The target was the N-terminal domain of an IS110-like transposase from Actinomycetota. Its binding site spanned a set of strands, their connecting loops and neighboring helices, offering both hydrophobic surface and charged side chains.

Target sequence: MEVLVGVDPHKATNAAIDEGGGLIELAVFPTNRAGLRALERWGKRFEKRRWAVEGAGGLGRPVAQRLAAAGERVVDVPPKLSARVRLLSAGNERKNDALDATYTALAARRAARGGP

The starting design was a 78-residue helical minibinder: PPPINAEEFEDGFVRIIKAGKSGSKKKLERALDNFREKFGASEAFSPSVLRILAAGANLAPFAIAMYVHLQEQRERQQ

The two are predicted to dock like this:
């Protein structure tokens, strides 16, 4: 199974997805030398992998260059792709049991409609 | 096939997040259906992803990975 890891260098956050686009794991590592080593080690858990780095020529350049130097496969993603997603995700710190129940019920409905 | 427009992709993702924050399952279902129809990512928003969305985790890296995933899917389909 080949994993694709999305890298948001603004928040040092990473998401691994499977070949169907399903989320496997979110991981956060510090934006320092030790954090970049931890990111590489975490990525090695996935036998076949690629890295999608937002703004690999800009803010993401240190991460992209380190990964490329380590022999990793890196794909550049436009730097503005996730800006609003990042802003809207941040600040939703309160858990809401009613909202969680709504998401769970809706996910169950989609599974029934989109089954094989 | 034409490449996925980054602004349209971001807008689709943003609509899903806003619908989720509204607490309306009707709005969320509609946003998910519209995204699937435009970009073909029906399996991307599994129950586990929707729970992460509800928890307020940063979904930017997921959107970044999904953009590349869907772009390559289109290229494989011509």

All structures and binding outcomes here were computed, not measured. Each variant was compared with the parent, the best design up to that point.

The first variant changed Val14 to Gln and Asn58 to His, and predicted binding persisted about unchanged. In helix 1, Gln14 lay against the target's Arg84 and Leu88, as valine had. Loop residue 58 traded a hydrogen bond to target Asp8 for packing on Thr13 and Leu26. Neither mutation was kept.

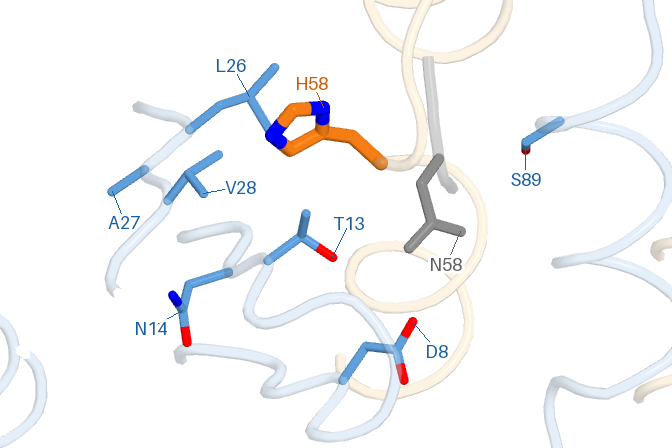
Asn58 to His near target Asp8, Thr13 and Leu26, with the old side chain gray, the new one orange and target residues blue. Here and below, any dashes link polar atoms that lie close in one sampled model; a bond that most other predictions lack is treated as absent in the text.

With Ile17 to Tyr and Leu53 to Tyr, predicted affinity rose. Tyr17 in helix 1 kept the target's Leu88 but left Val85, while residue 53 in helix 3 moved from target Tyr103 to Val85 and Leu88. Broad rings may have covered this hydrophobic patch better, though neither could be credited alone. This variant became the parent.

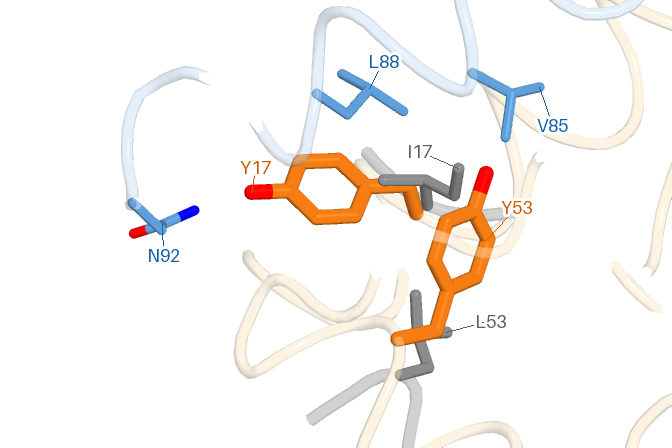
Ile17 to Tyr and Leu53 to Tyr beside target Val85, Leu88 and Asn92, with the old binder overlaid on the new pose.

For Val14 to Ala, binding was expected to fall. Alanine still touched the target's Arg84, but binder Tyr53 lost target Leu88. Since glutamine had been tolerated here, the position probably needed some bulk rather than valine specifically.

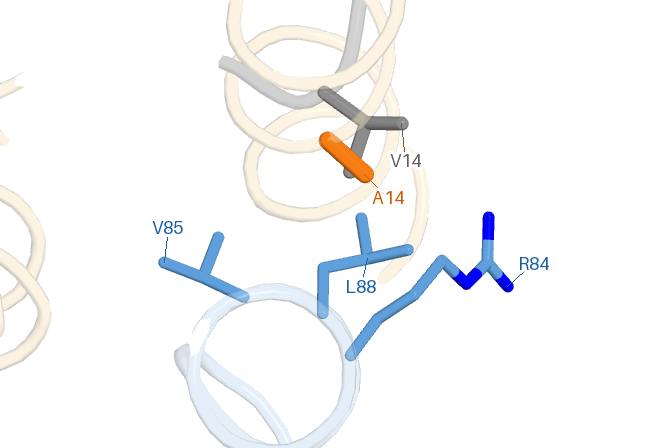
Val14 to Ala beside target Arg84, Val85 and Leu88.

Next came Glu72 to Asn, which left predicted binding much as it was. The helix 4 glutamate had formed a salt bridge with the target's Arg50, which the shorter, neutral asparagine only grazed. That charge pair apparently contributed little.

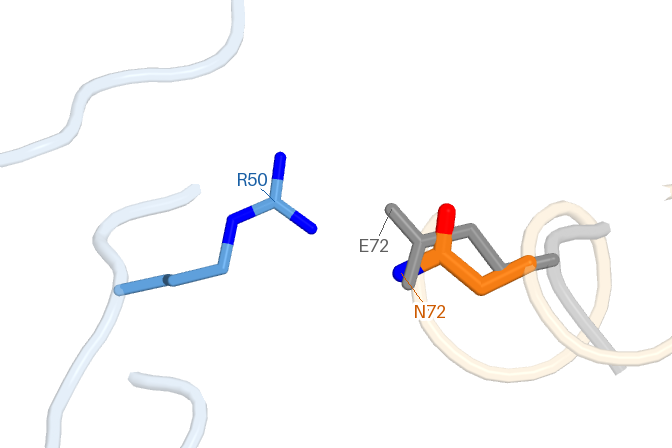
Glu72 to Asn opposite target Arg50.

Through Leu59 to Met and Ala63 to Val, both in helix 4, modeled affinity fell. Methionine only brushed the target's Leu26, where leucine had packed. Valine pressed on target Leu81, Ser82 and Val85, while binder Phe13 and Tyr53 lost their hold on that same helix. Crowding was plausible, but the two effects could not be separated.

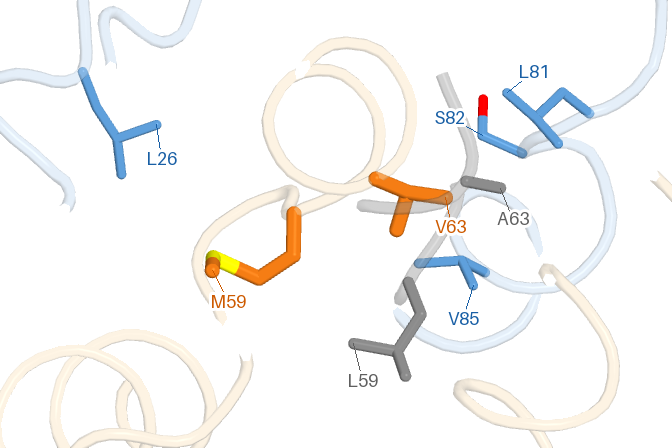
Ala63 to Val and Leu59 to Met among target Leu26, Leu81, Ser82 and Val85.

For Phe62 to Ser with Val68 to Gly, binding was predicted to drop sharply, and the binder could not be placed with confidence. In the parent, Phe62 had rested on the target's Ile17 and Leu23, and Val68 on its Leu4, Ala52 and Val75. The pair stripped hydrophobic bulk from helix 4, and glycine may also have loosened the helix.

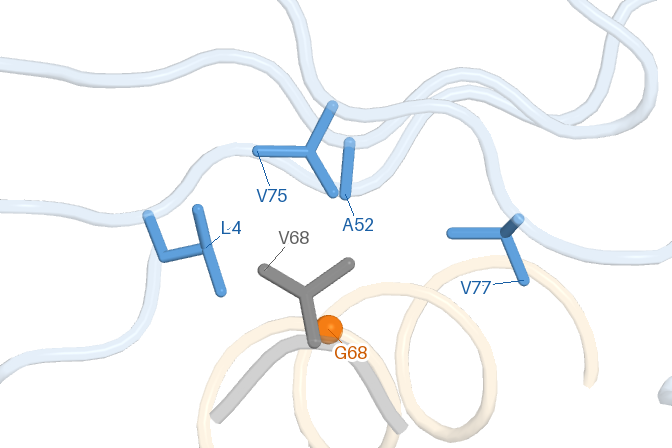
Val68 to Gly by target Leu4, Ala52, Val75 and Val77.

Ala44 to Arg followed, and predicted binding improved. This helix 3 alanine had scarcely reached the target's Gly21. Arginine formed a salt bridge with target Asp18 and lay along Gly20 and Gly22, so its length and charge seemed to suit this acidic, glycine-rich loop. The pose shifted, and binder Ser42 gained a hydrogen bond to the backbone of target Gly20. This variant became the parent.

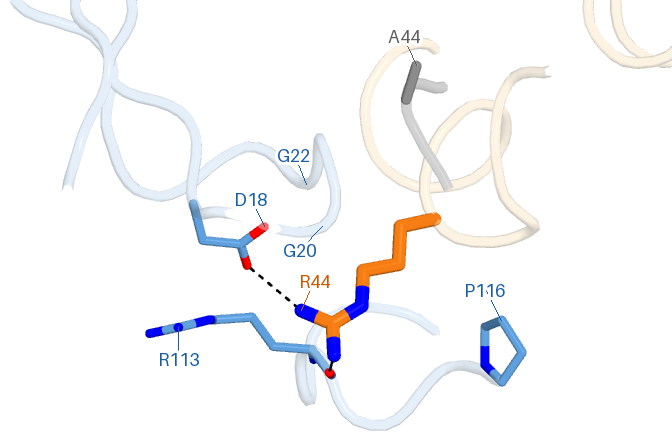
Ala44 to Arg near target Asp18, Gly20 and Gly22, with the old binder overlaid on the new pose.

When the binder was modified by Glu43 to Leu, its predicted affinity fell steeply. The loop glutamate had made no steady target contact, and leucine merely skimmed the target's Gly20 and Gly21. Yet the Arg44 salt bridge and Ser42 hydrogen bond both vanished, suggesting that Glu43 helped position its binder neighbors.

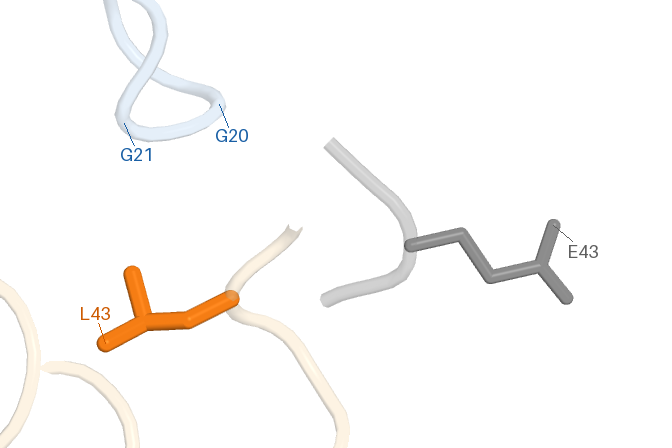
Glu43 to Leu near target Gly20 and Gly21.

For Pro47 to Lys with Glu72 to Asp, binding was expected to hold. Residue 47 in helix 3 gave up its packing on the target's Arg110, while the shorter acid at 72 still paired with target Arg50. The parent stayed.

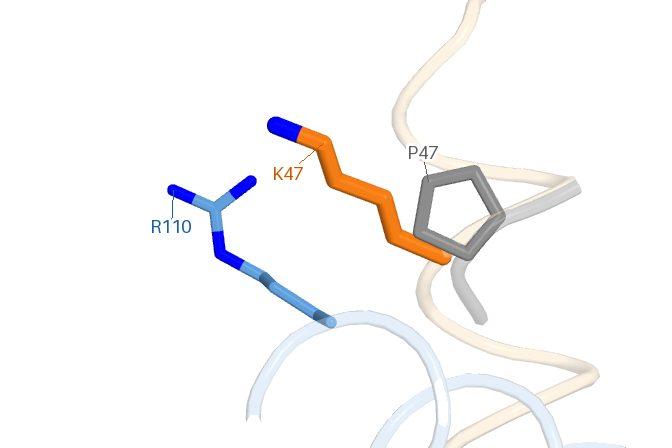
Pro47 to Lys near target Arg110.

Reverting binder Tyr17 to Ile left predicted binding about level. Tyrosine had packed on the target's Leu88, Ser89 and Asn92 and hydrogen-bonded to the Leu88 backbone. Isoleucine packed on Val85 and Leu88, and binder Lys21 took over the hydrogen bond, perhaps compensating. Tyr17 was retained.

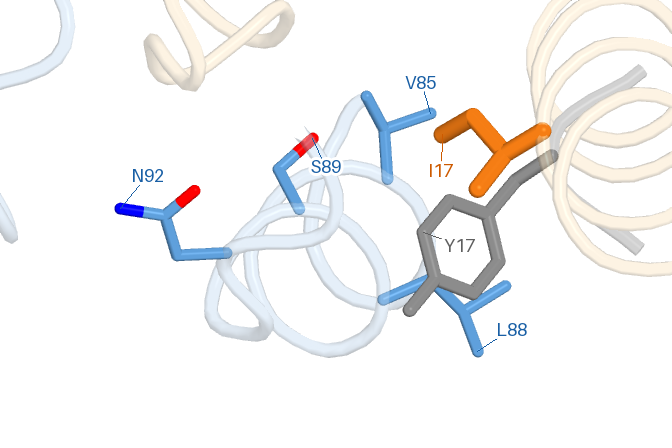
Tyr17 to Ile beside target Val85, Leu88, Ser89 and Asn92.

With Phe62 to Tyr, modeled affinity held steady. The ring still sat on the target's Ile17 and Leu23, and the new hydroxyl could reach the backbone of target Gly21. The added hydrogen bond brought no clear gain, possibly because it only replaced bonds to water.

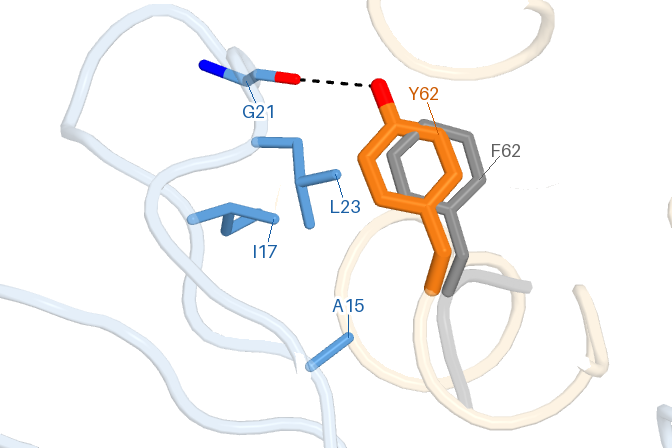
Phe62 to Tyr among target Ala15, Ile17, Gly21 and Leu23.

For Glu43 to Met with Asn58 to Trp, a large fall in binding was predicted. Methionine made no steady target contact. Tryptophan spread over the target's Thr13, Leu26, Ala27 and Val28, giving up asparagine's hydrogen bonds to Asp8 and Thr13. The earlier leucine result made a hydrophobic residue at 43 suspect, although the bulky tryptophan could also have contributed.

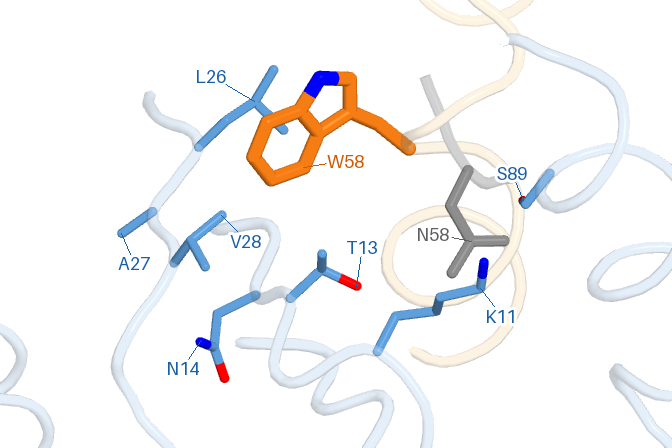
Asn58 to Trp near target Thr13, Leu26, Ala27 and Val28.

Then came binder Gly20 to Ala, in helix 1, and predicted binding deteriorated greatly. Glycine had only just reached the target's Leu99, and alanine had no lasting contact. The pose shifted, with binder Leu28 and Leu50 both leaving target Tyr103. The contacts at position 20 did not explain so large a loss.

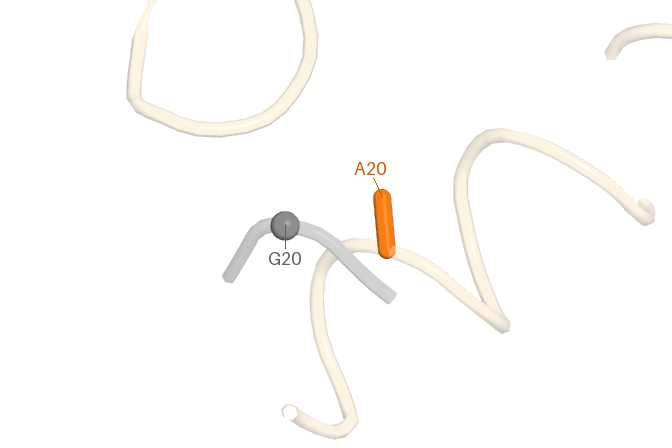
Gly20 to Ala in the binder, with no target residue close enough to draw.

Through Tyr53 to Leu, another reversion, predicted affinity barely moved. In this parent's pose, neither side chain touched the target steadily, so any earlier role of the ring appeared to have lapsed.

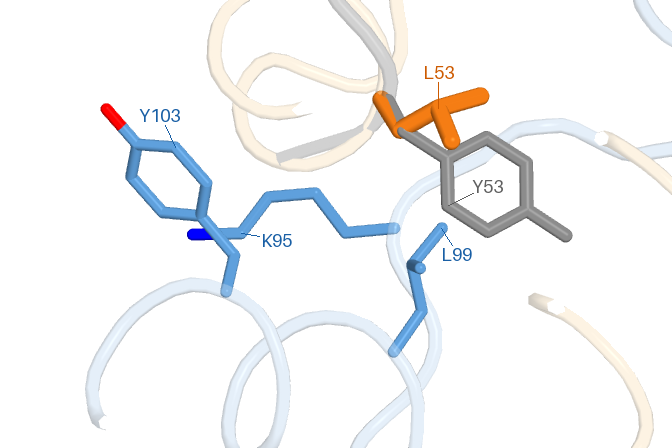
Tyr53 to Leu with target Lys95, Leu99 and Tyr103.

For Pro47 to Lys with Tyr53 to Leu, binding was expected to stay about the same. This time lysine packed on the target's Arg110, as proline had, and Leu53 reached target Tyr103 while binder Leu50 left it. These exchanges seemed to balance, and the parent stayed.

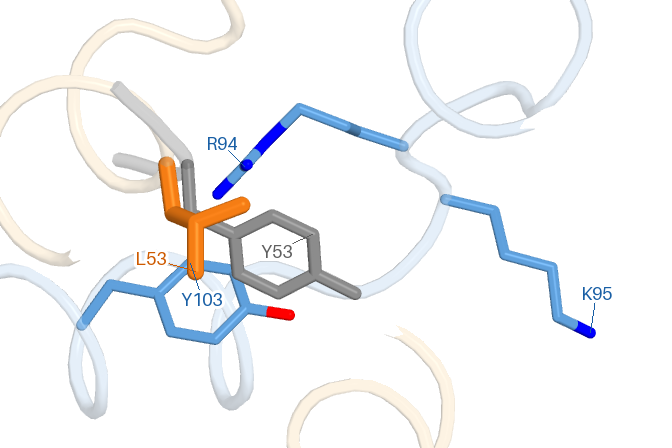
Tyr53 to Leu with target Arg94, Lys95 and Tyr103.

Pairing binder Gly20 to Ala with Pro47 to Lys left predicted binding roughly unchanged. Ala20 now packed on the target's Tyr103 and hydrogen-bonded to it through its backbone, while Lys47 left target Arg110 and grazed Ala111. Alanine's heavy cost on its own therefore seemed to depend on context, though the contacts did not show how lysine offset it.

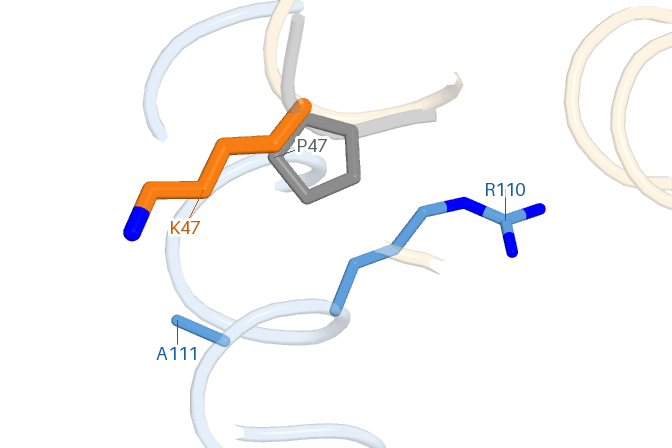
Pro47 to Lys near target Arg110 and Ala111.

With Pro61 to Ala, early in helix 4, predicted binding again held level. Alanine kept the target's Thr13, Asn14 and Ala15 but lost Asp8, and binder Asn58 lost its hydrogen bonds to Asp8 and Thr13. Those contacts were apparently dispensable.

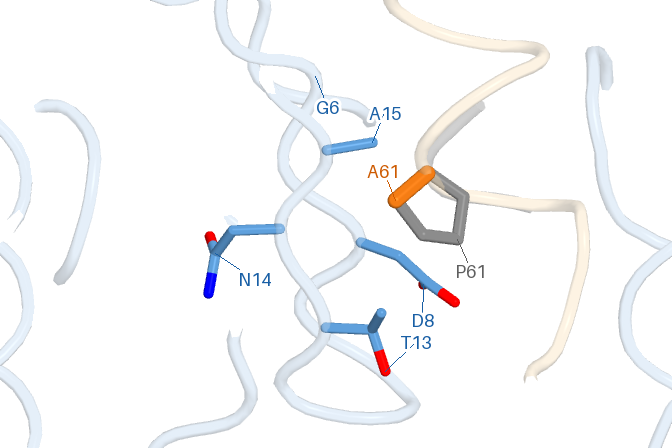
Pro61 to Ala among target Gly6, Asp8, Thr13, Asn14 and Ala15.

The best design overall carried Ile17 to Tyr, Leu53 to Tyr and Ala44 to Arg. It was predicted to bind far better than the start, with a confidently modeled interface.

Final sequence: PPPINAEEFEDGFVRIYKAGKSGSKKKLERALDNFREKFGASERFSPSVLRIYAAGANLAPFAIAMYVHLQEQRERQQ

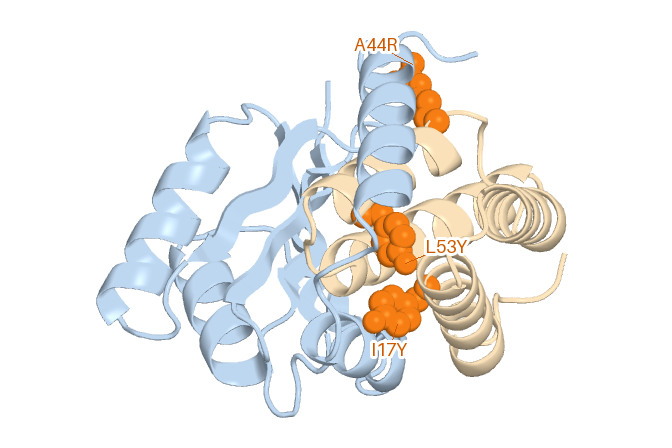
The whole final complex, with the target pale blue, the binder pale orange and the side chains that differ from the start as orange spheres.

The predictions favored a hydrophobic helix 4 laid across the target's strands, with an aromatic ring at binder position 62 on target Ile17 and Leu23, and valine at 68 on target Leu4, Ala52 and Val75. Binder Ile64 also packed extensively there, but was never varied. Against the target helix bearing Arg84 and Leu88, they favored more bulk than alanine at binder position 14, and tyrosine or isoleucine at 17. At the target's Asp18 loop, they favored arginine at binder position 44, with Glu43 preserved beside it.

Binder positions 47, 53, 61 and 72 accepted the alternatives tried, and the two tyrosines, though beneficial as a pair, could later each be reverted alone with little predicted effect. The changes to avoid were shrinking residues 62 and 68 together, making 43 hydrophobic, combining Met59 with Val63, and introducing alanine at 20 on its own.